The target was the NADH:ubiquinone oxidoreductase 30kDa subunit domain-containing protein from Bacillota.

Target sequence, possibly a single domain: MAYQSEIRKVTKGEFFPAIVDMKAKDWRLVQICAVSVEGGYEMSYSFCKDYEMVTLRLDVEMDEEVASITQIYPCAFLQENEAAELFGVKITNIQTDYHDRLYRIDETAPFKKKE

Starting minibinder sequence: MKYRIEFRESVIDDLKRMYGDNVKIRRESDDDYILVYIDEDGNTRIYVFKDGNLIIRASRRDGIIIFAYRF

Predicted starting complex, target first:
């Protein structure tokens, strides 16, 4: 059975309030995905409830800080550490932060766009 | 060039401490394995490693894959 899905673009100012609202309405965090794009990242935070999926999509500039959602969704820590380590996204205040030592890797931020 | 993207052992230890018996690792070889755990919200988190590299991260709920990210 496939989930019905919706993408909601949010601004940086709308982001954390939207995360709090998802938690208040009992949505469960499914995935955090980083995609490297020109000049930064497309961050997607996907949630599910009752076979519905909502993705909050946030554009982040290169080296722009984005707040961790681990205060609201503790289970996000692994995927936030991954995005920071592999893509170079600057995520602040991760409650279980491995400081780019989540994985054994040979190259720093291998999925970050260069230039 | 060969990338190795594998969990550090301390991370695996932390997952076992946090989630207990819900953490499972199935190895086909030293470089090919699947790590699975169930988080506090009841979502099954799946990490697939092939040739020493993370290739798929997926989430499963109620026996159904609800999201898969391919690296």
């Amino acid at each position: 059975m496939a989930y019905q899905s919706e993408i909601r673009k949010v601004t940086k100012g709308e982001f954390f309030p939207a995360i709090v609202d998802m938690k208040a309405k009992d949505w469960r965090l499914v995935q955090i995905c980083a995609v490297s794009v020109e000049g930064g990242y497309e961050m997607s935070y996907s949630f599910c409830k009752d076979y519905e999926m909502v993705t909050l999509r946030l554009d982040v500039e290169m080296d722009e800080e984005v707040a961790s959602i681990t205060q609201i969704y503790p289970c996000a820590f692994l995927q936030e550490n991954e995005a920071a380590e592999l893509f170079g996204v600057k995520i602040t205040n991760i409650q279980t932060d491995y400081h780019d030592r989540l994985y054994r890797i040979d190259e720093t931020a291998p999925f970050k766009k260069k230039e | 060039m060969k990338y190795r993207i594998e969990f550090r052992e301390s991370v695996i230890d932390d997952l076992k401490r946090m989630y207990g018996d819900n953490v499972k690792i199935r190895r086909e070889s030293d470089d090919d394995y699947i790590l699975v755990y169930i988080d506090e919200d009841g979502n099954t988190r799946i990490y697939v490693f092939k040739d020493g590299n993370l290739i798929i991260r997926a989430s499963r709920r109620d026996g159904i894959i609800i999201f898969a990210y391919r690296f």

All structures here were modelled, and every binding outcome is a prediction drawn from those models, not a measurement.

## Trial 1: V11G, D14S

The V11G, D14S variant was predicted to bind more weakly than the starting design, which served as the first reference. In the binder's first helix, V11 had packed against target Y98 and L102, which glycine hardly reached. S14 kept the aspartate's hydrogen bond and packing with target Y98. Lost nonpolar contact at position 11 was the likelier cause, although neither substitution was tested alone.

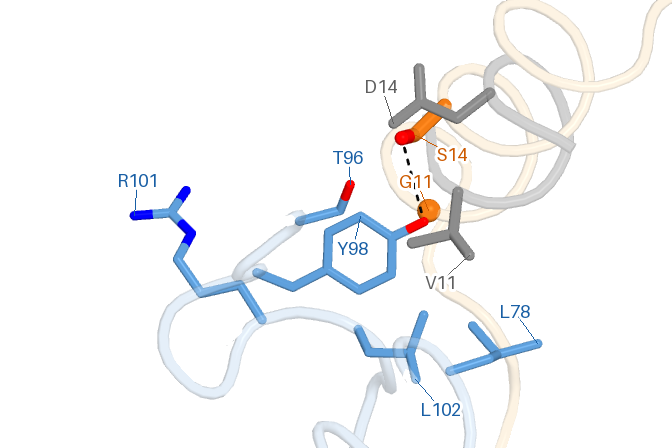
V11G and D14S near target Y98 and L102, with old side chains in gray, new ones in orange and target residues in blue. Here and below, any dashes link polar atoms that lie close in one sampled model; the text counts only contacts that most of the models share.

## Trial 2: R4K

R4K was expected to leave the complex about as strong as before. Both arginine and lysine at this binder loop position only grazed target R104, I105 and D106, so exchanging one positive side chain for another changed little. The reference stayed.

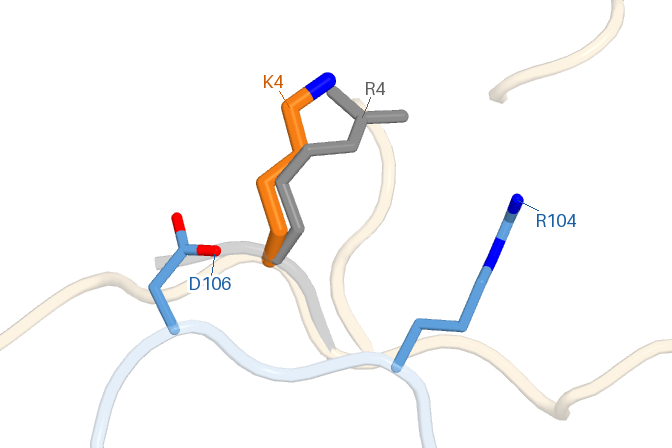
R4K beside target R104 and D106.

## Trial 3: F7L, D39E

Given F7L and D39E, the model expected greatly diminished binding and could not place the binder confidently. In the reference, F7 on the first strand lay against target L78, L102 and Y103, while D39 on the third touched target C75. Leucine may have been too small to fill the ring's hydrophobic site, but the longer glutamate could also have contributed.

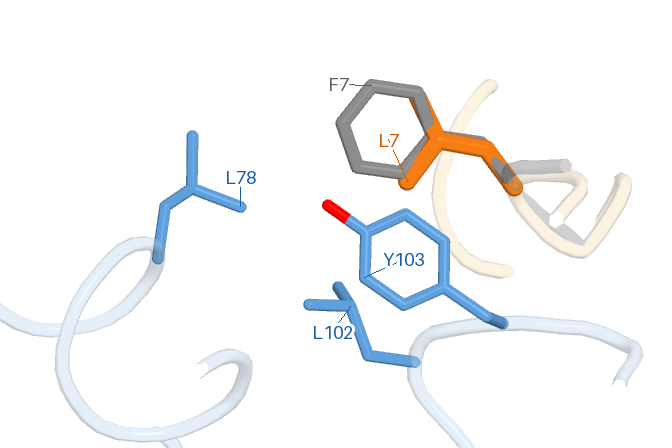
F7L with target L78, L102 and Y103.

## Trial 4: R8Q, D41F

Together, R8Q and D41F lowered predicted affinity. Binder loop residue R8 had hydrogen-bonded to the backbone of target R101 and Y103. Glutamine kept the Y103 bond and the backbone pairing with target L102, but lost contact with R101. In another loop, F41 replaced a backbone hydrogen bond to target R28 with packing on R28, Y73 and C75. The added packing apparently did not make up for the lost polar contacts.

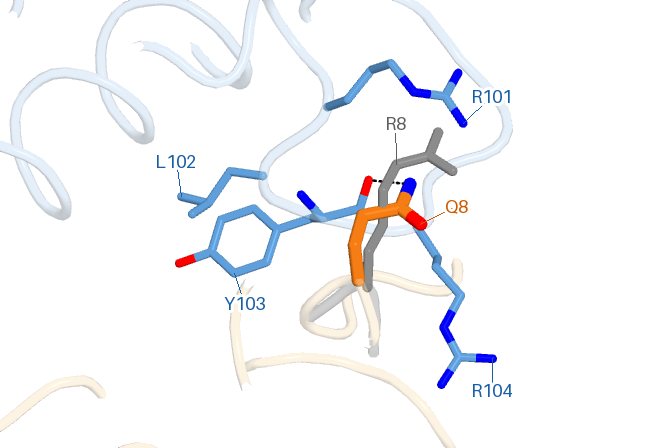
R8Q alongside target R101, L102, Y103 and R104.

## Trial 5: N43I, F67A, Y69K

With N43I, F67A and Y69K applied, predicted binding rose sharply, and this variant became the reference. On the fourth strand, I43 traded a hydrogen bond to the backbone of target L29 for packing on target R28. On the sixth, A67 kept contact with target Q31 but gave up V30 and C33. K69, like the tyrosine, packed on target C33 and F87 and bonded to the backbone of A34.

Binder R61 also gained hydrogen bonds to target Y3 and the backbone of D50. Removing bulky rings may have let the binder settle more closely, but no single substitution could be credited.

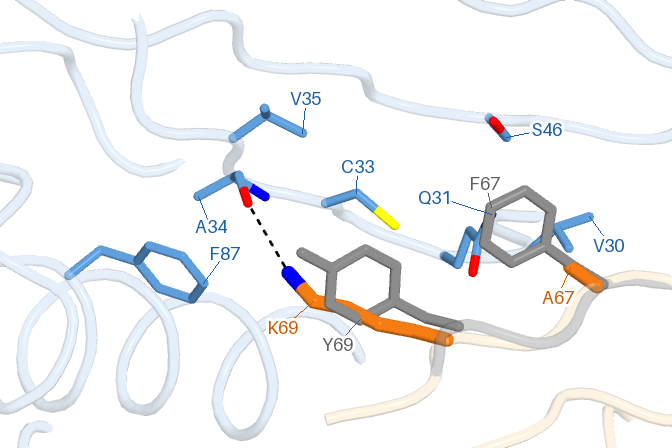
Y69K and F67A facing target V30, Q31, C33, A34 and F87.

## Trial 6: R57H, A67G

The modelled interaction lost strength with R57H and A67G. From the fifth strand, R57 had formed a salt bridge with target E82 and hydrogen bonds to Q79 and the backbone of I32. The shorter, mostly neutral histidine lost these, though it still touched target Q79 and its backbone bonded to Q31. G67 scarcely met target Q31. The missing arginine network was a plausible cause, and glycine may also have loosened the strand.

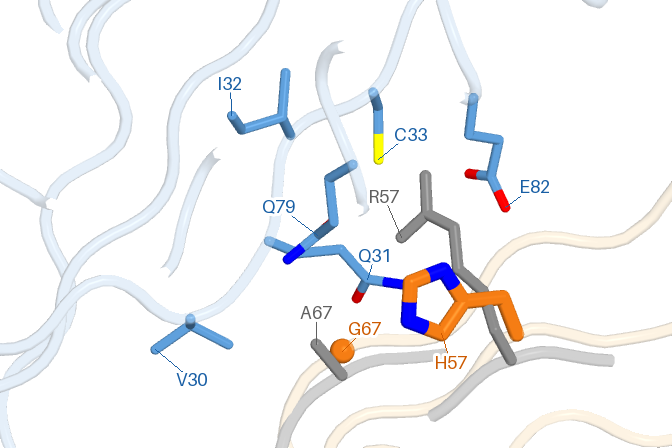
R57H and A67G with target Q31, I32, Q79 and E82.

## Trial 7: R4K, R45Q

R4K with R45Q was expected to strengthen the complex, and the pair was carried forward. On the fourth strand, Q45 kept the arginine's hydrogen bond to the backbone of target V30, dropped that to L29 and added one to Q79. Binder D41 picked up the L29 backbone and packed on target Y73 and C75. K4 sat near the like charge of target R104. Since R4K alone had been neutral in the starting design, R45Q probably supplied the gain.

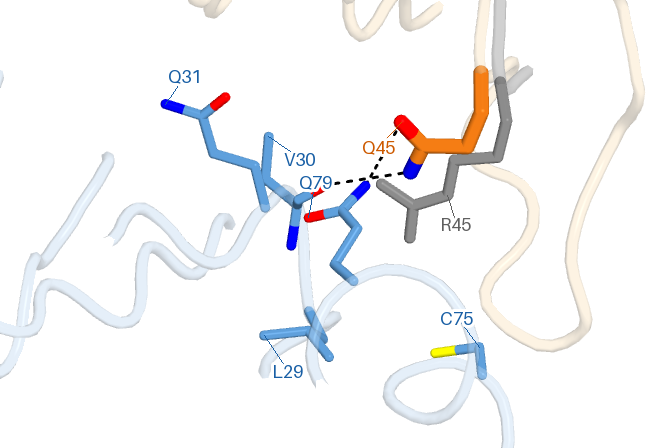
R45Q among target L29, V30 and Q79.

## Trial 8: E6L, E40R

Given E6L and E40R, the model expected essentially unaltered binding, so the reference stayed. Position 6 on the first strand paired with target R104 backbone to backbone, which leucine did just as glutamate had. Loop residue R40 lost the glutamate's contact with target C75, and binder D41 lost its packing on target Y73 and C75. Those loop contacts appeared dispensable.

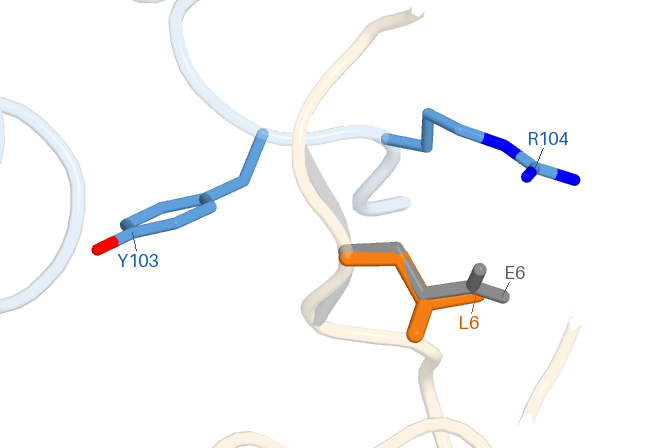
E6L next to target Y103 and R104.

## Trial 9: Y3L, D39H

Y3L and D39H kept predicted affinity about level and were not retained. In the binder's opening loop, Y3 had rested on target E107 and P110, whereas leucine lay on P110 and F111, a reasonable setting for a nonpolar side chain. H39 made no lasting target contact, suggesting that the aspartate's contact with target C75 mattered little.

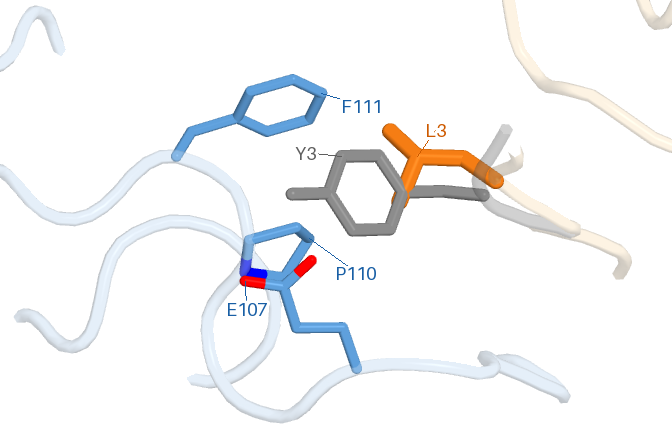
Y3L near target E107, P110 and F111.

## Trial 10: Y47T

When Y47T was applied, predicted binding fell steeply, and no reliable bound arrangement emerged. Y47 on the fourth strand had packed against target L78, and threonine probably could not span that distance. This lone substitution showed the tyrosine's importance in the model, whether for covering L78, supporting the binder's own fold, or both.

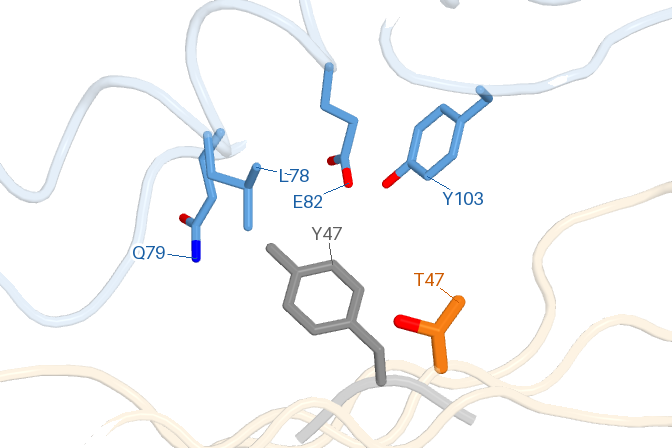
Y47T laid onto the earlier design's pose, with target L78, Q79, E82 and Y103.

## Trial 11: Y3W, V11N

The Y3W, V11N variant lost much of the reference's predicted strength, and its placement on the target was uncertain. Tryptophan added bulk where binder Y3 had met target E107 and P110. Asparagine put a polar amide where V11 had packed on target Y98 and L102. Because position 3 had tolerated leucine and V11G had accompanied a loss, V11N was the stronger suspect, without clearing the tryptophan.

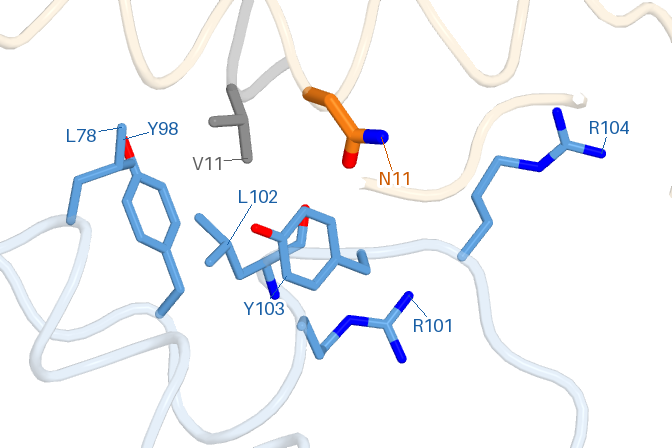
V11N laid onto the earlier design's pose, near target L78, Y98 and L102.

## Trial 12: Y3K, R8Y, V11W

Y3K, R8Y and V11W were expected to weaken the complex greatly. K3 gained a salt bridge with target E107, but Y8 lost all the arginine's hydrogen bonds to the backbone of target R101, L102 and Y103. W11 left target Y98 and packed on L78, L102 and Y103, the very residues with which binder F7 lost contact. The tryptophan seemed to have displaced F7, though the losses at position 8 could have mattered as much.

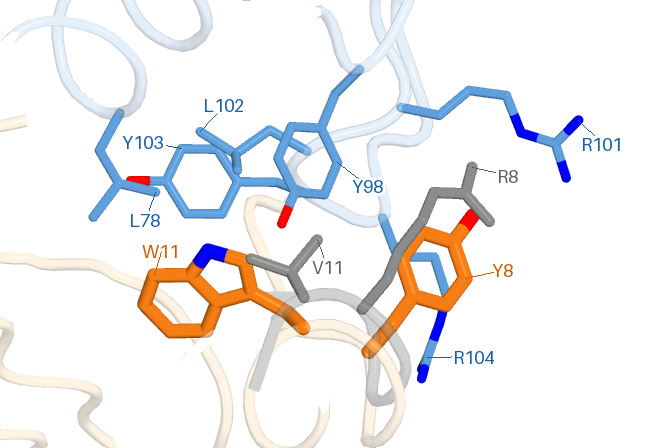
R8Y and V11W with target L78, Y98, R101, L102, Y103 and R104.

## Trial 13: M1G

Given M1G, the model expected improved binding, and the variant became the reference. Neither methionine nor glycine at the binder's N-terminus held a persistent contact with the target. The only new feature was binder R61 approaching the like charge of target R28, so the contacts did not explain the gain.

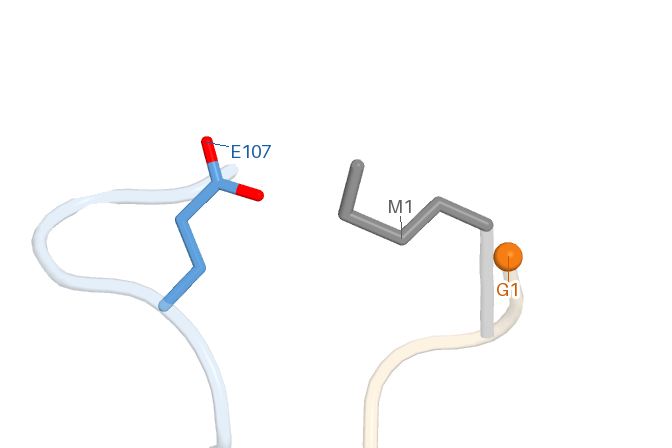
M1G shown with target E107.

## Trial 14: A68I

A68I left predicted affinity roughly unchanged and was not kept. On the sixth strand, isoleucine only brushed target Q31, as alanine had, so its extra bulk found little to cover. Binder R57 gained a hydrogen bond to target Q31, while binder K4 and K69 lost packing on target D106 and F87, respectively.

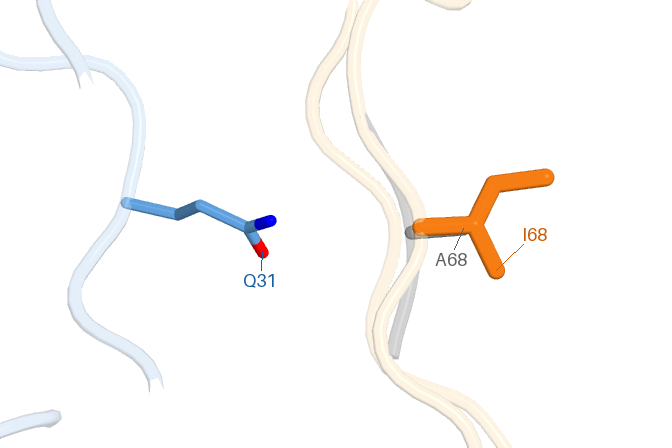
A68I beside target Q31.

## Trial 15: E6R

With E6R applied, predicted binding stayed flat, and the reference stood. R6 preserved the backbone pairing with target R104 and packed against it, despite their like charges. Binder D30 gained a salt bridge with the same arginine, perhaps offsetting the repulsion. With glutamate, leucine and arginine all tolerated, position 6 appeared to work through its backbone.

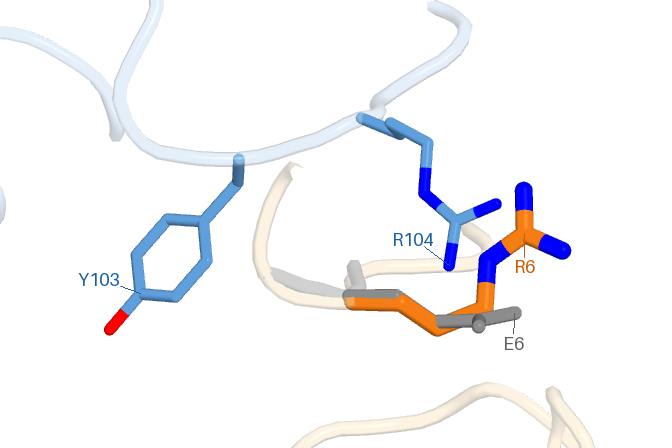
E6R next to target Y103 and R104.

## Trial 16: Y19L, I43Y, F71Y

The modelled interaction lost considerable strength with Y19L, I43Y and F71Y. In the first helix, L19 lost the tyrosine's faint contact with target F77. Y43 spread over target R28, L29 and V30, where isoleucine had touched only V30. At the binder's C-terminus, Y71 added a hydrogen bond to target E82 but lost the phenylalanine's packing on L86. Binder F7 also came away from target L78. The larger side chains may have disturbed the hydrophobic fit, but their effects could not be separated.

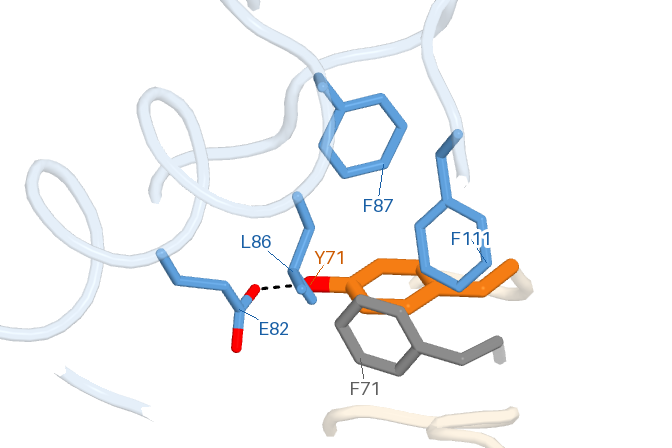
F71Y among target E82, L86, F87 and F111.

## Trial 17: E40H, S59A, R70P

E40H, S59A and R70P were expected to leave the complex much as it was, and were not retained. Loop residue H40 kept contact with target C75 but not P74. On the fifth strand, A59 lacked the hydroxyl that had bonded to the backbone of target V30, at little apparent cost. Position 70 did not engage the target steadily as either arginine or proline.

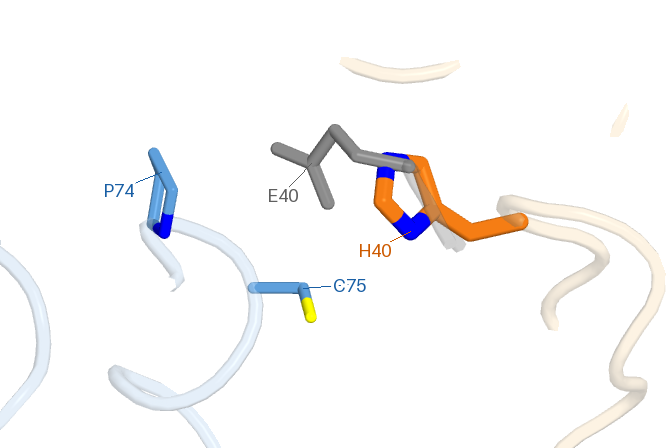
E40H near target P74 and C75.

## Trial 18: K4A, R57A

Given K4A and R57A, the model expected diminished binding. A4 lost the lysine's packing on target D106, a contact that had disappeared in neutral trials too. A57 gave up the salt bridge with target E82 and the hydrogen bonds to Q79 and I32, leaving a bond from its backbone to Q31. As with histidine, losing the arginine's reach and charge was the likelier explanation.

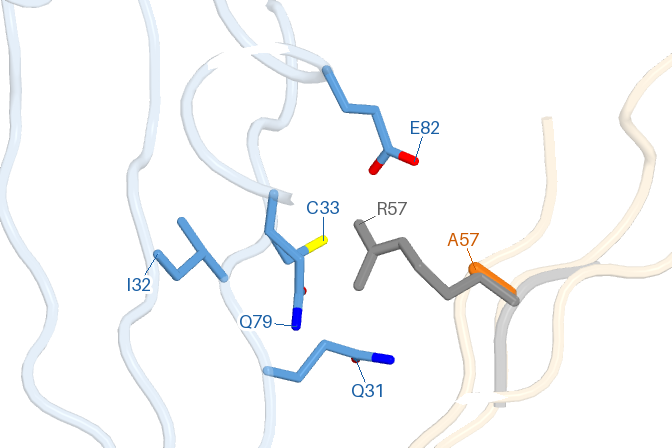
R57A with target Q31, I32, Q79 and E82.

## Final design and target preferences

The best design came from trial 13 and carried M1G, R4K, N43I, R45Q, F67A and Y69K. It was predicted to bind far better than the start, with a confidently modelled interface.

Final sequence: GKYKIEFRESVIDDLKRMYGDNVKIRRESDDDYILVYIDEDGITQIYVFKDGNLIIRASRRDGIIIAAKRF

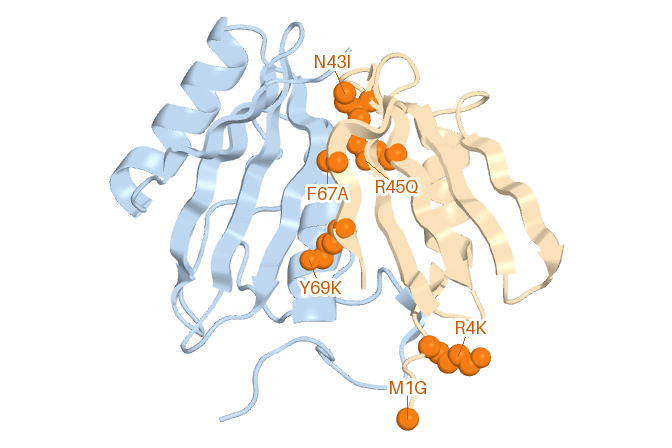
The final complex, with the target in pale blue, the binder in pale orange and side chains that differ from the start as orange spheres.

The predictions favored well-fitted hydrophobic cover for target L78, Y98, L102 and Y103, supplied by the binder's aromatic F7 and Y47 and its compact V11. Only Y47 was tested alone, but every variant that altered one of these fared worse, including those with a tiny, polar or bulky residue at position 11.

Among polar contacts, the models favored backbone pairing with target L102 and R104, arginine at binder position 8 to bond to the target's backbone, and arginine at 57 to reach target Q79 and E82. Glutamine at 45 appeared to suit target V30 and Q79. Binder I43, A67 and K69 were favored as a set along the target strand from R28 to A34, and G1 for no evident reason.

Binder positions 6, 40, 59, 68 and 70 tolerated the changes tried. The predictions argued against shrinking Y47, replacing either key arginine, combining Y19L with tyrosines at 43 and 71, or adding bulk that pushed F7 off its hydrophobic site.